Scientist: The target is a DUF2285 domain-containing protein from Roseitalea, possibly a single domain of it: MRAYRDLAPTDEMLTGYDRRCFKLYIMLIDADDAGVPWDDSYPHLFDEPIGAHRQQAERRHRSHLHRARWMTAAGYRQLL

The starting nanobody, numbered sequentially along its chain, is: EVQLVESGGGLVQAGGSLRLSCVASGIGANVDAMAWYRQPPGNERDWVATILPSFTFYADSVKGRFTVSRDNAKNTLYLQMNSLEPEDTATYYCWDYTAKIWGQGTLVTVSS

Backbone model:
């Protein structure tokens, strides 16, 4: 399976990486909206265990969720 | 004010199947973000599966054997349990992430 970056993009324009992550972004938002704890959903979203790298996993989750929220607020307009 | 009622539990032999239901009722009730948990006798409540609008995921111990589904028209969540093992014996609960409530549970007993 394709590995996810440590941090999601912060570019003002939609990136190729973002396009590969559209499904991940939707799932991140769904889980966050429902109040599912990040560490319950993380292994299933990113297809990797948290393991000994909890701080990096939390950072990866947080950055991608932040980017996912940007997609719903602004970034989606670049796909119209 | 949302209420959840589980049903469909019972006694089944190992290798058998059961389908559990969880009906959500009350003002604002829906089954968009739900989970199944189970509590084996004398043990803590364990997570079984979660269903969200865009994806569903399962505990490793039930993956491939259990399937969660829903019928939005009936506000009903289902758990199809196949290839049951004695270790699946538990009281099964549904959980509503939005309303933050549990159902009362339905007992599943799997005999050898």
């Amino acid at each position: 399976m394709r590995a996810y970056r440590d941090l999601a993009p912060t570019d003002e324009m939609l990136t190729g990486y973002d396009r590969r992550c559209f499904k991940l972004y939707i799932m991140l938002i769904d889980a966050d909206d429902a109040g599912v704890p990040w560490d319950d959903s993380y292994p299933h979203l990113f297809d990797e265990p948290i393991g000994a790298h909890r701080q990096q996993a939390e950072r990866r989750h947080r950055s991608h969720l932040h980017r996912a929220r940007w997609m719903t607020a602004a970034g989606y307009r670049q796909l119209l | 004010e949302v209420q959840l009622v589980e049903s469909g539990g019972g006694l089944v032999q190992a290798g058998g199947s059961l389908r559990l239901s969880c009906v959500a009722s009350g003002i604002g009730a829906n089954v968009d973000a739900m989970a199944w948990y189970r509590q084996p006798p004398g043990n803590e409540r364990d997570w079984v599966a979660t269903i969200l609008p865009s994806f569903t995921f399962y505990a490793d111990s039930v993956k491939g054997r259990f399937t969660v589904s829903r019928d939005n028209a009936k506000n009903t969540l289902y758990l199809q349990m196949n290839s049951l093992e004695p270790e699946d014996t538990a009281t099964y609960y549904c959980w509503d992430y939005t309303a933050k409530i549990w159902g009362q549970g339905t007992l599943v007993t799997v005999s050898s």

Colleague: All structures and binding outcomes here are computed predictions, not laboratory measurements.

Scientist: What does serine 54 to tryptophan do, in the binder's CDR2?

Colleague: It ranks worse than the parent, meaning the best design so far. Ser54 hydrogen-bonds to the target's Asp30 through both backbone and side chain. Tryptophan replaces the small hydroxyl with a bulky ring system that may not fit there, though the variant has no reliable pose to confirm that.

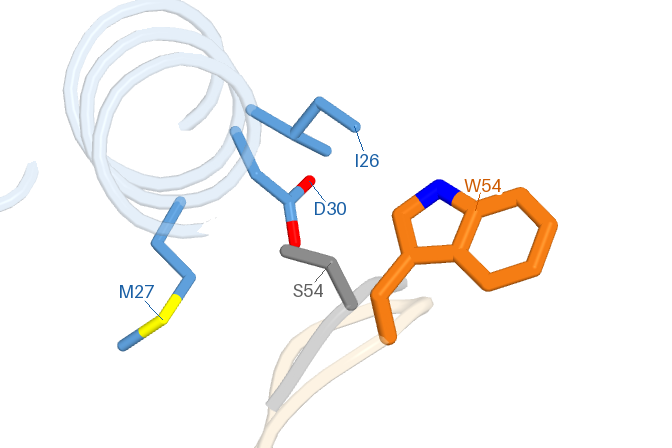
Serine 54 to tryptophan near the target's Ile26, Met27 and Asp30, with the old side chain gray, the new one orange and target residues blue. Throughout, dashed lines are the polar contacts of just the one model drawn; the text counts only contacts that most of the models share.

Scientist: And tyrosine 58 to arginine, further along that loop?

Colleague: The ranking is about the same, so the parent stays. Either side chain only grazes the target's His44, which probably explains why trading a ring for a positive charge matters so little.

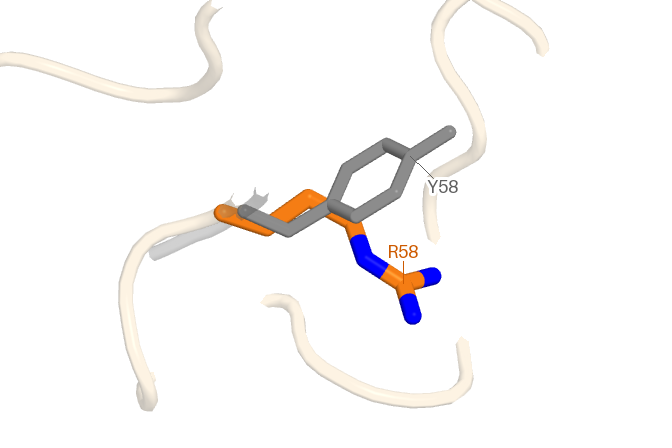
Tyrosine 58 to arginine, with no target residue near enough to draw.

Scientist: What about serine 54 to alanine?

Colleague: Predicted binding is weaker, and the binder's placement becomes uncertain. Alanine is essentially serine without the hydroxyl, so crowding is an unlikely cause. This suggests that the side-chain hydrogen bond to the target's Asp30 matters in itself.

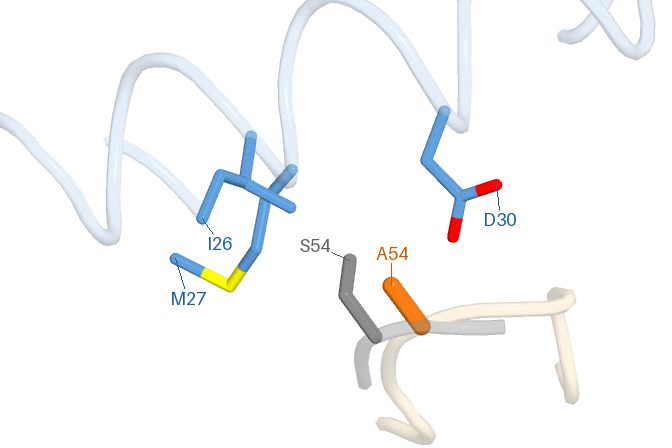
Serine 54 to alanine beside the target's Ile26, Met27 and Asp30.

Scientist: Suppose the substitution is serine 54 to aspartate.

Colleague: That ranks far worse, with no dependable pose. Serine can donate a hydrogen bond to the target's Asp30, whereas a charged aspartate cannot and would probably repel it. The binder keeps Ser54.

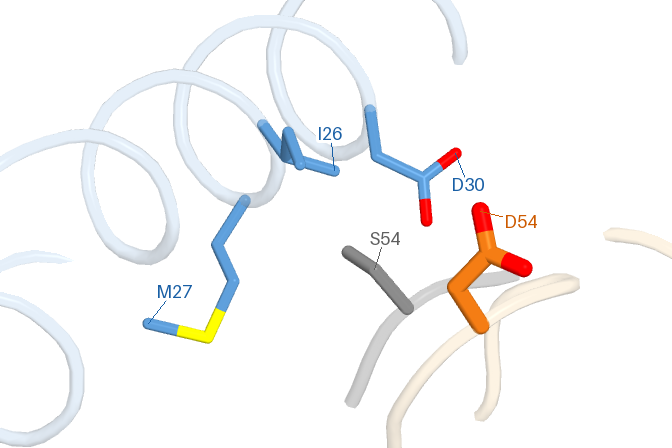
Serine 54 to aspartate, shown with the target's Ile26, Met27 and Asp30.

Scientist: How does phenylalanine 55 to tryptophan fare, next door in CDR2?

Colleague: The modelled interaction gets stronger, and this becomes the parent. Phe55 rests against the target's Met27 and Leu45. Trp55 keeps those contacts, reaches His44 and hydrogen-bonds to the backbone of Met27. Its larger ring and NH donor plausibly suit a hydrophobic patch with a backbone carbonyl available. The binder's framework residue Trp47 also gains contact with His44.

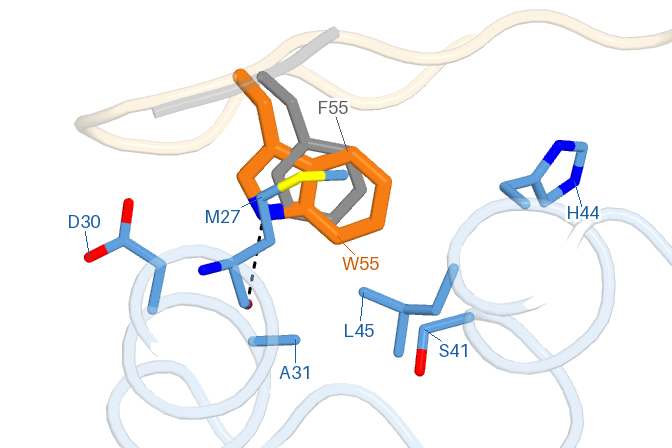
Phenylalanine 55 to tryptophan among target residues including Met27, His44 and Leu45.

Scientist: What happens with phenylalanine 57 to isoleucine, also in CDR2?

Colleague: Predicted binding is much weaker. Phe57 lies against the target's Ser41 and His44, while the variant cannot be placed with confidence. Isoleucine is still hydrophobic but is branched, so the flat ring may be what this surface needs.

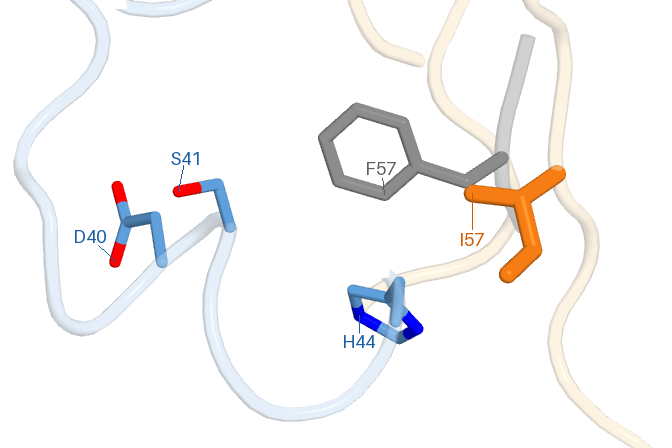
Phenylalanine 57 to isoleucine near the target's Asp40, Ser41 and His44.

Scientist: And phenylalanine 57 to asparagine?

Colleague: It ranks far worse and gives no trustworthy pose. An amide could in principle hydrogen-bond with the target's Ser41 or His44, but it offers much less packing surface than the ring. Phe57 stays.

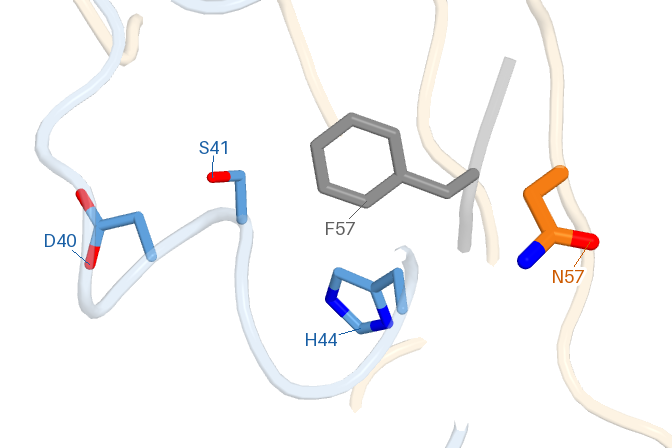
Phenylalanine 57 to asparagine beside the target's Asp40, Ser41 and His44.

Scientist: What comes of tryptophan 55 to glycine?

Colleague: The modelled interaction gets much weaker, and the pose is uncertain. Glycine has no side chain to cover the target's Met27, His44 and Leu45 or to bond with the Met27 backbone. It may also loosen the loop.

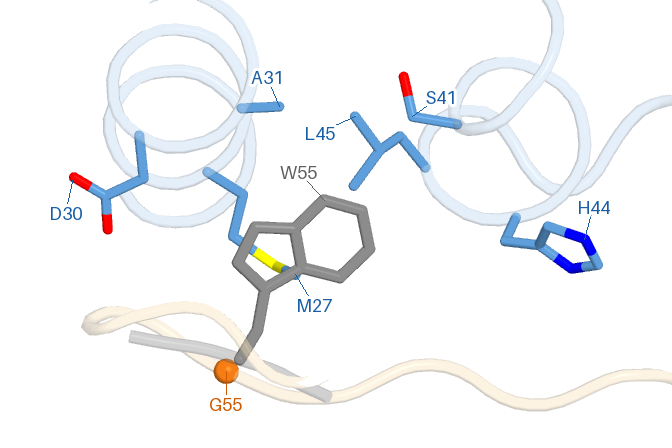
Tryptophan 55 to glycine, with the target's Met27, His44 and Leu45 among the residues drawn.

Scientist: How about phenylalanine 57 to tyrosine?

Colleague: This step ranks better, so Tyr57 joins Trp55 in the parent. The ring still sits against the target's Ser41 and His44, while the binder's Leu52 loses contact with the target's Val36. A hydroxyl may suit these polar surroundings, but no new hydrogen bond appears, so the contacts leave the gain unexplained.

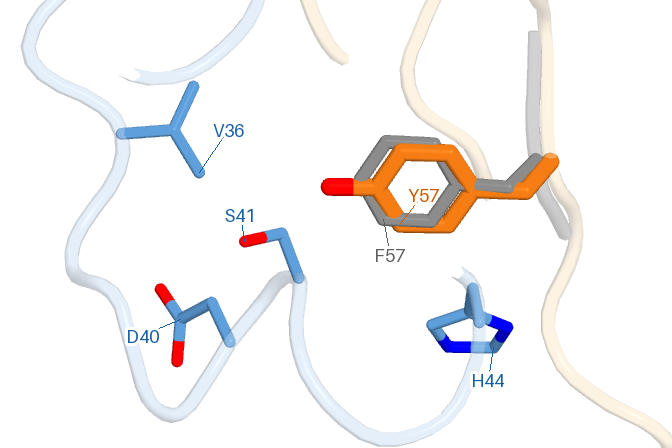
Phenylalanine 57 to tyrosine with the target's Val36, Asp40, Ser41 and His44.

Scientist: Over in CDR3, what does tyrosine 97 to tryptophan do?

Colleague: Predicted binding is essentially unchanged, and Tyr97 stays. Tyrosine packs against the target's Ala34 and Val36, and tryptophan extends that to Pro37 and Asp40. Touching more of the target does not necessarily improve a design.

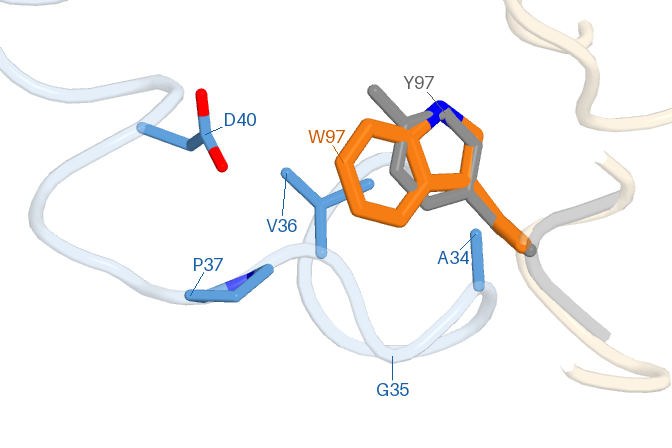
Tyrosine 97 to tryptophan near the target's Ala34, Val36, Pro37 and Asp40.

Scientist: And tyrosine 57 to histidine?

Colleague: That design ranks far worse, with no reliable placement. Histidine is aromatic too, but smaller and more polar. Taken with isoleucine and asparagine, it suggests that packing against the target's Ser41 and His44 calls for a six-membered ring.

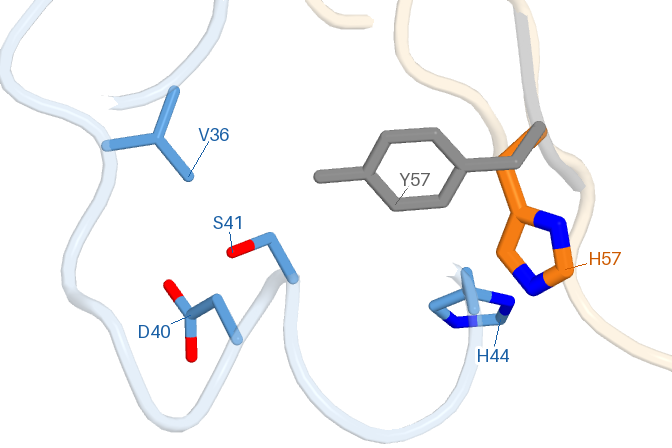
Tyrosine 57 to histidine, laid onto the earlier design's pose, beside the target's Val36, Asp40, Ser41 and His44.

Scientist: What does tryptophan 55 to glycine do now that the parent has Tyr57?

Colleague: Predicted binding is again much weaker, and the pose is unresolved. Tyr57 apparently cannot make up for losing the tryptophan's hold on the target's Met27, His44 and Leu45.

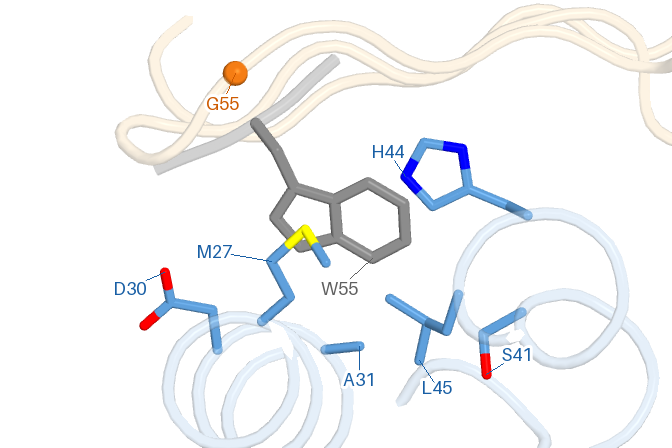
Tryptophan 55 to glycine in the Tyr57 design, near the target's Met27, His44 and Leu45.

Scientist: What about leucine 52 to methionine, in CDR2?

Colleague: It ranks far worse. Leu52 nestles against the target's Asp30 and Ala31, whereas the variant has no dependable pose. Methionine is similarly hydrophobic but longer, unbranched and more flexible, so shape may be important here.

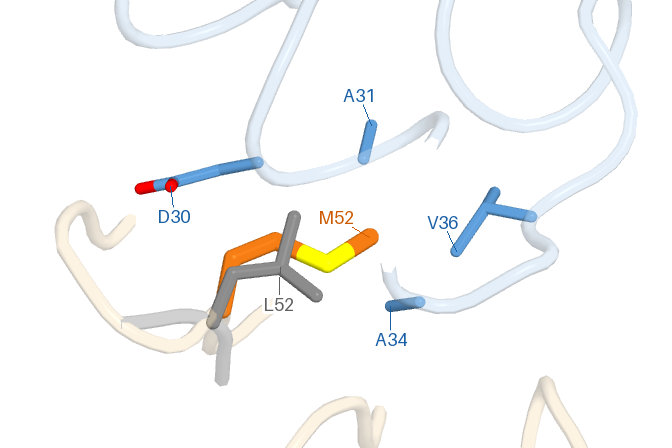
Leucine 52 to methionine with the target's Asp30, Ala31, Ala34 and Val36.

Scientist: How does alanine 33 to serine fare, in CDR1?

Colleague: The modelled interaction gets stronger, and Ser33 is carried into the parent. Both residues merely brush the target's Ala34, so the contacts do not account for it. The hydroxyl might help organize the binder's own loops, but that is speculation.

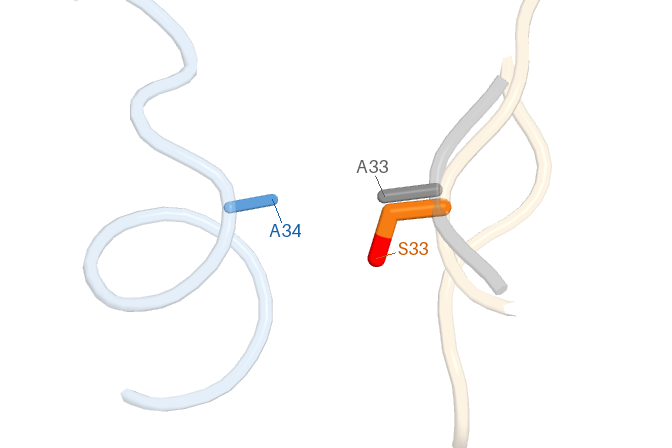
Alanine 33 to serine beside the target's Ala34.

Scientist: And leucine 52 to valine?

Colleague: Predicted binding is far weaker, with the placement in doubt. Valine is shorter and may not reach the target's Asp30 and Ala31. Since the longer methionine also ranks far worse, leucine's particular length and branching seem to fit this spot.

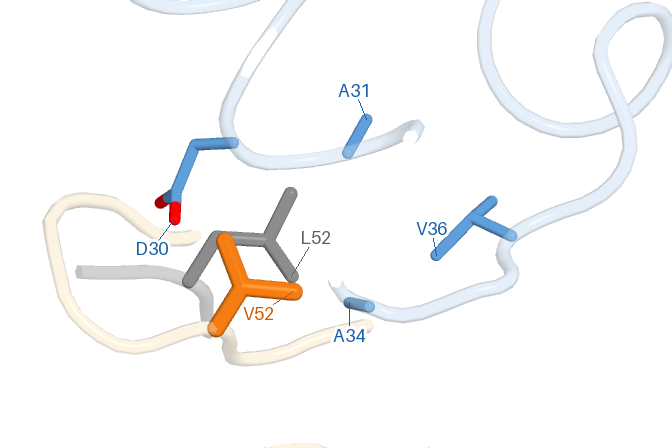
Leucine 52 to valine near the target's Asp30, Ala31, Ala34 and Val36.

Scientist: With Ser33 in the parent, what does tryptophan 55 to glycine give?

Colleague: It ranks far worse here too. In this parent, Trp55 packs against the target's Asp30 as well as Met27, His44 and Leu45, and still bonds to the Met27 backbone. The variant adopts a different pose, in which Gly55 makes no consistent contact with the target. The tryptophan probably helps fix the binder's orientation.

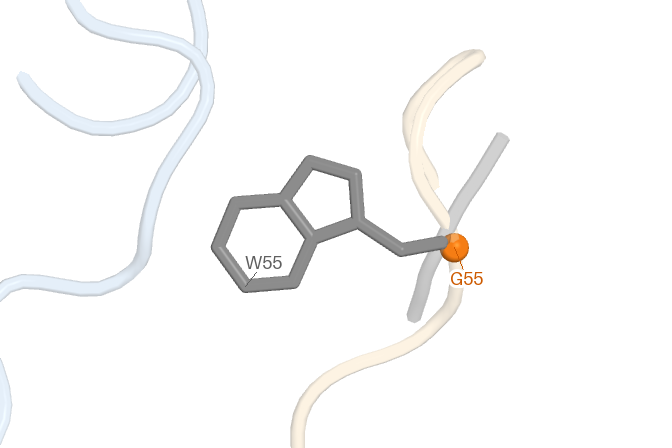
Tryptophan 55 to glycine, with the old binder laid onto the new pose and no target residue near enough to draw.

Scientist: What happens with proline 53 to histidine, in CDR2?

Colleague: The modelled interaction gets much weaker, and no convincing pose emerges. Pro53 packs against the target's Asp30, and its ring restricts the backbone. Histidine is bulkier and lacks that restraint, so it may disturb the turn that presents the binder's Ser54 and Trp55.

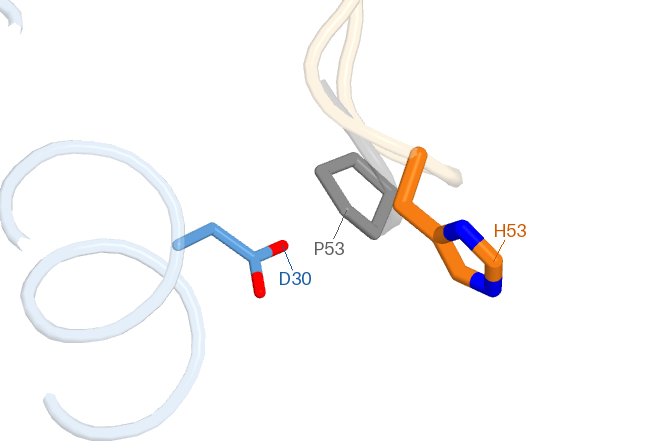
Proline 53 to histidine, laid onto the earlier design's pose, beside the target's Asp30.

Scientist: Which design is best overall?

Colleague: The one combining alanine 33 to serine, phenylalanine 55 to tryptophan and phenylalanine 57 to tyrosine. It ranks far better than the start, and its interface is predicted with confidence. Its sequence is: EVQLVESGGGLVQAGGSLRLSCVASGIGANVDSMAWYRQPPGNERDWVATILPSWTYYADSVKGRFTVSRDNAKNTLYLQMNSLEPEDTATYYCWDYTAKIWGQGTLVTVSS

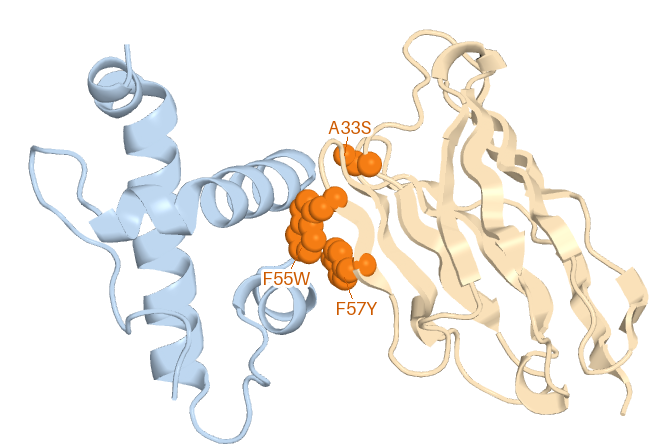
The whole final complex, with the target pale blue, the binder pale orange and side chains that differ from the start as orange spheres.

Scientist: So what does this target want from a binder?

Colleague: The predictions favor a CDR2 closely fitted to a mostly helical surface. Around the target's Asp30, they favor Leu52 and Pro53 for packing and Ser54 as a small hydrogen-bond donor. At binder position 55 they favor tryptophan, which covers the target's Met27, His44 and Leu45 and bonds to the Met27 backbone. Position 57 does best with a six-membered aromatic ring against the target's Ser41 and His44, tyrosine ahead of phenylalanine.

Outside that loop, the binder's Trp47 adds packing on the target's His44, and either tyrosine or tryptophan at 97 covers the target's Ala34 and Val36. Serine is preferred to alanine at 33, for unclear reasons, and position 58 tolerates arginine.

The predictions argue against losing the hydroxyl at 54, especially for a negative charge facing the target's Asp30. They also disfavor glycine at 55, isoleucine, asparagine or histidine at 57, methionine or valine at 52, and histidine in place of Pro53.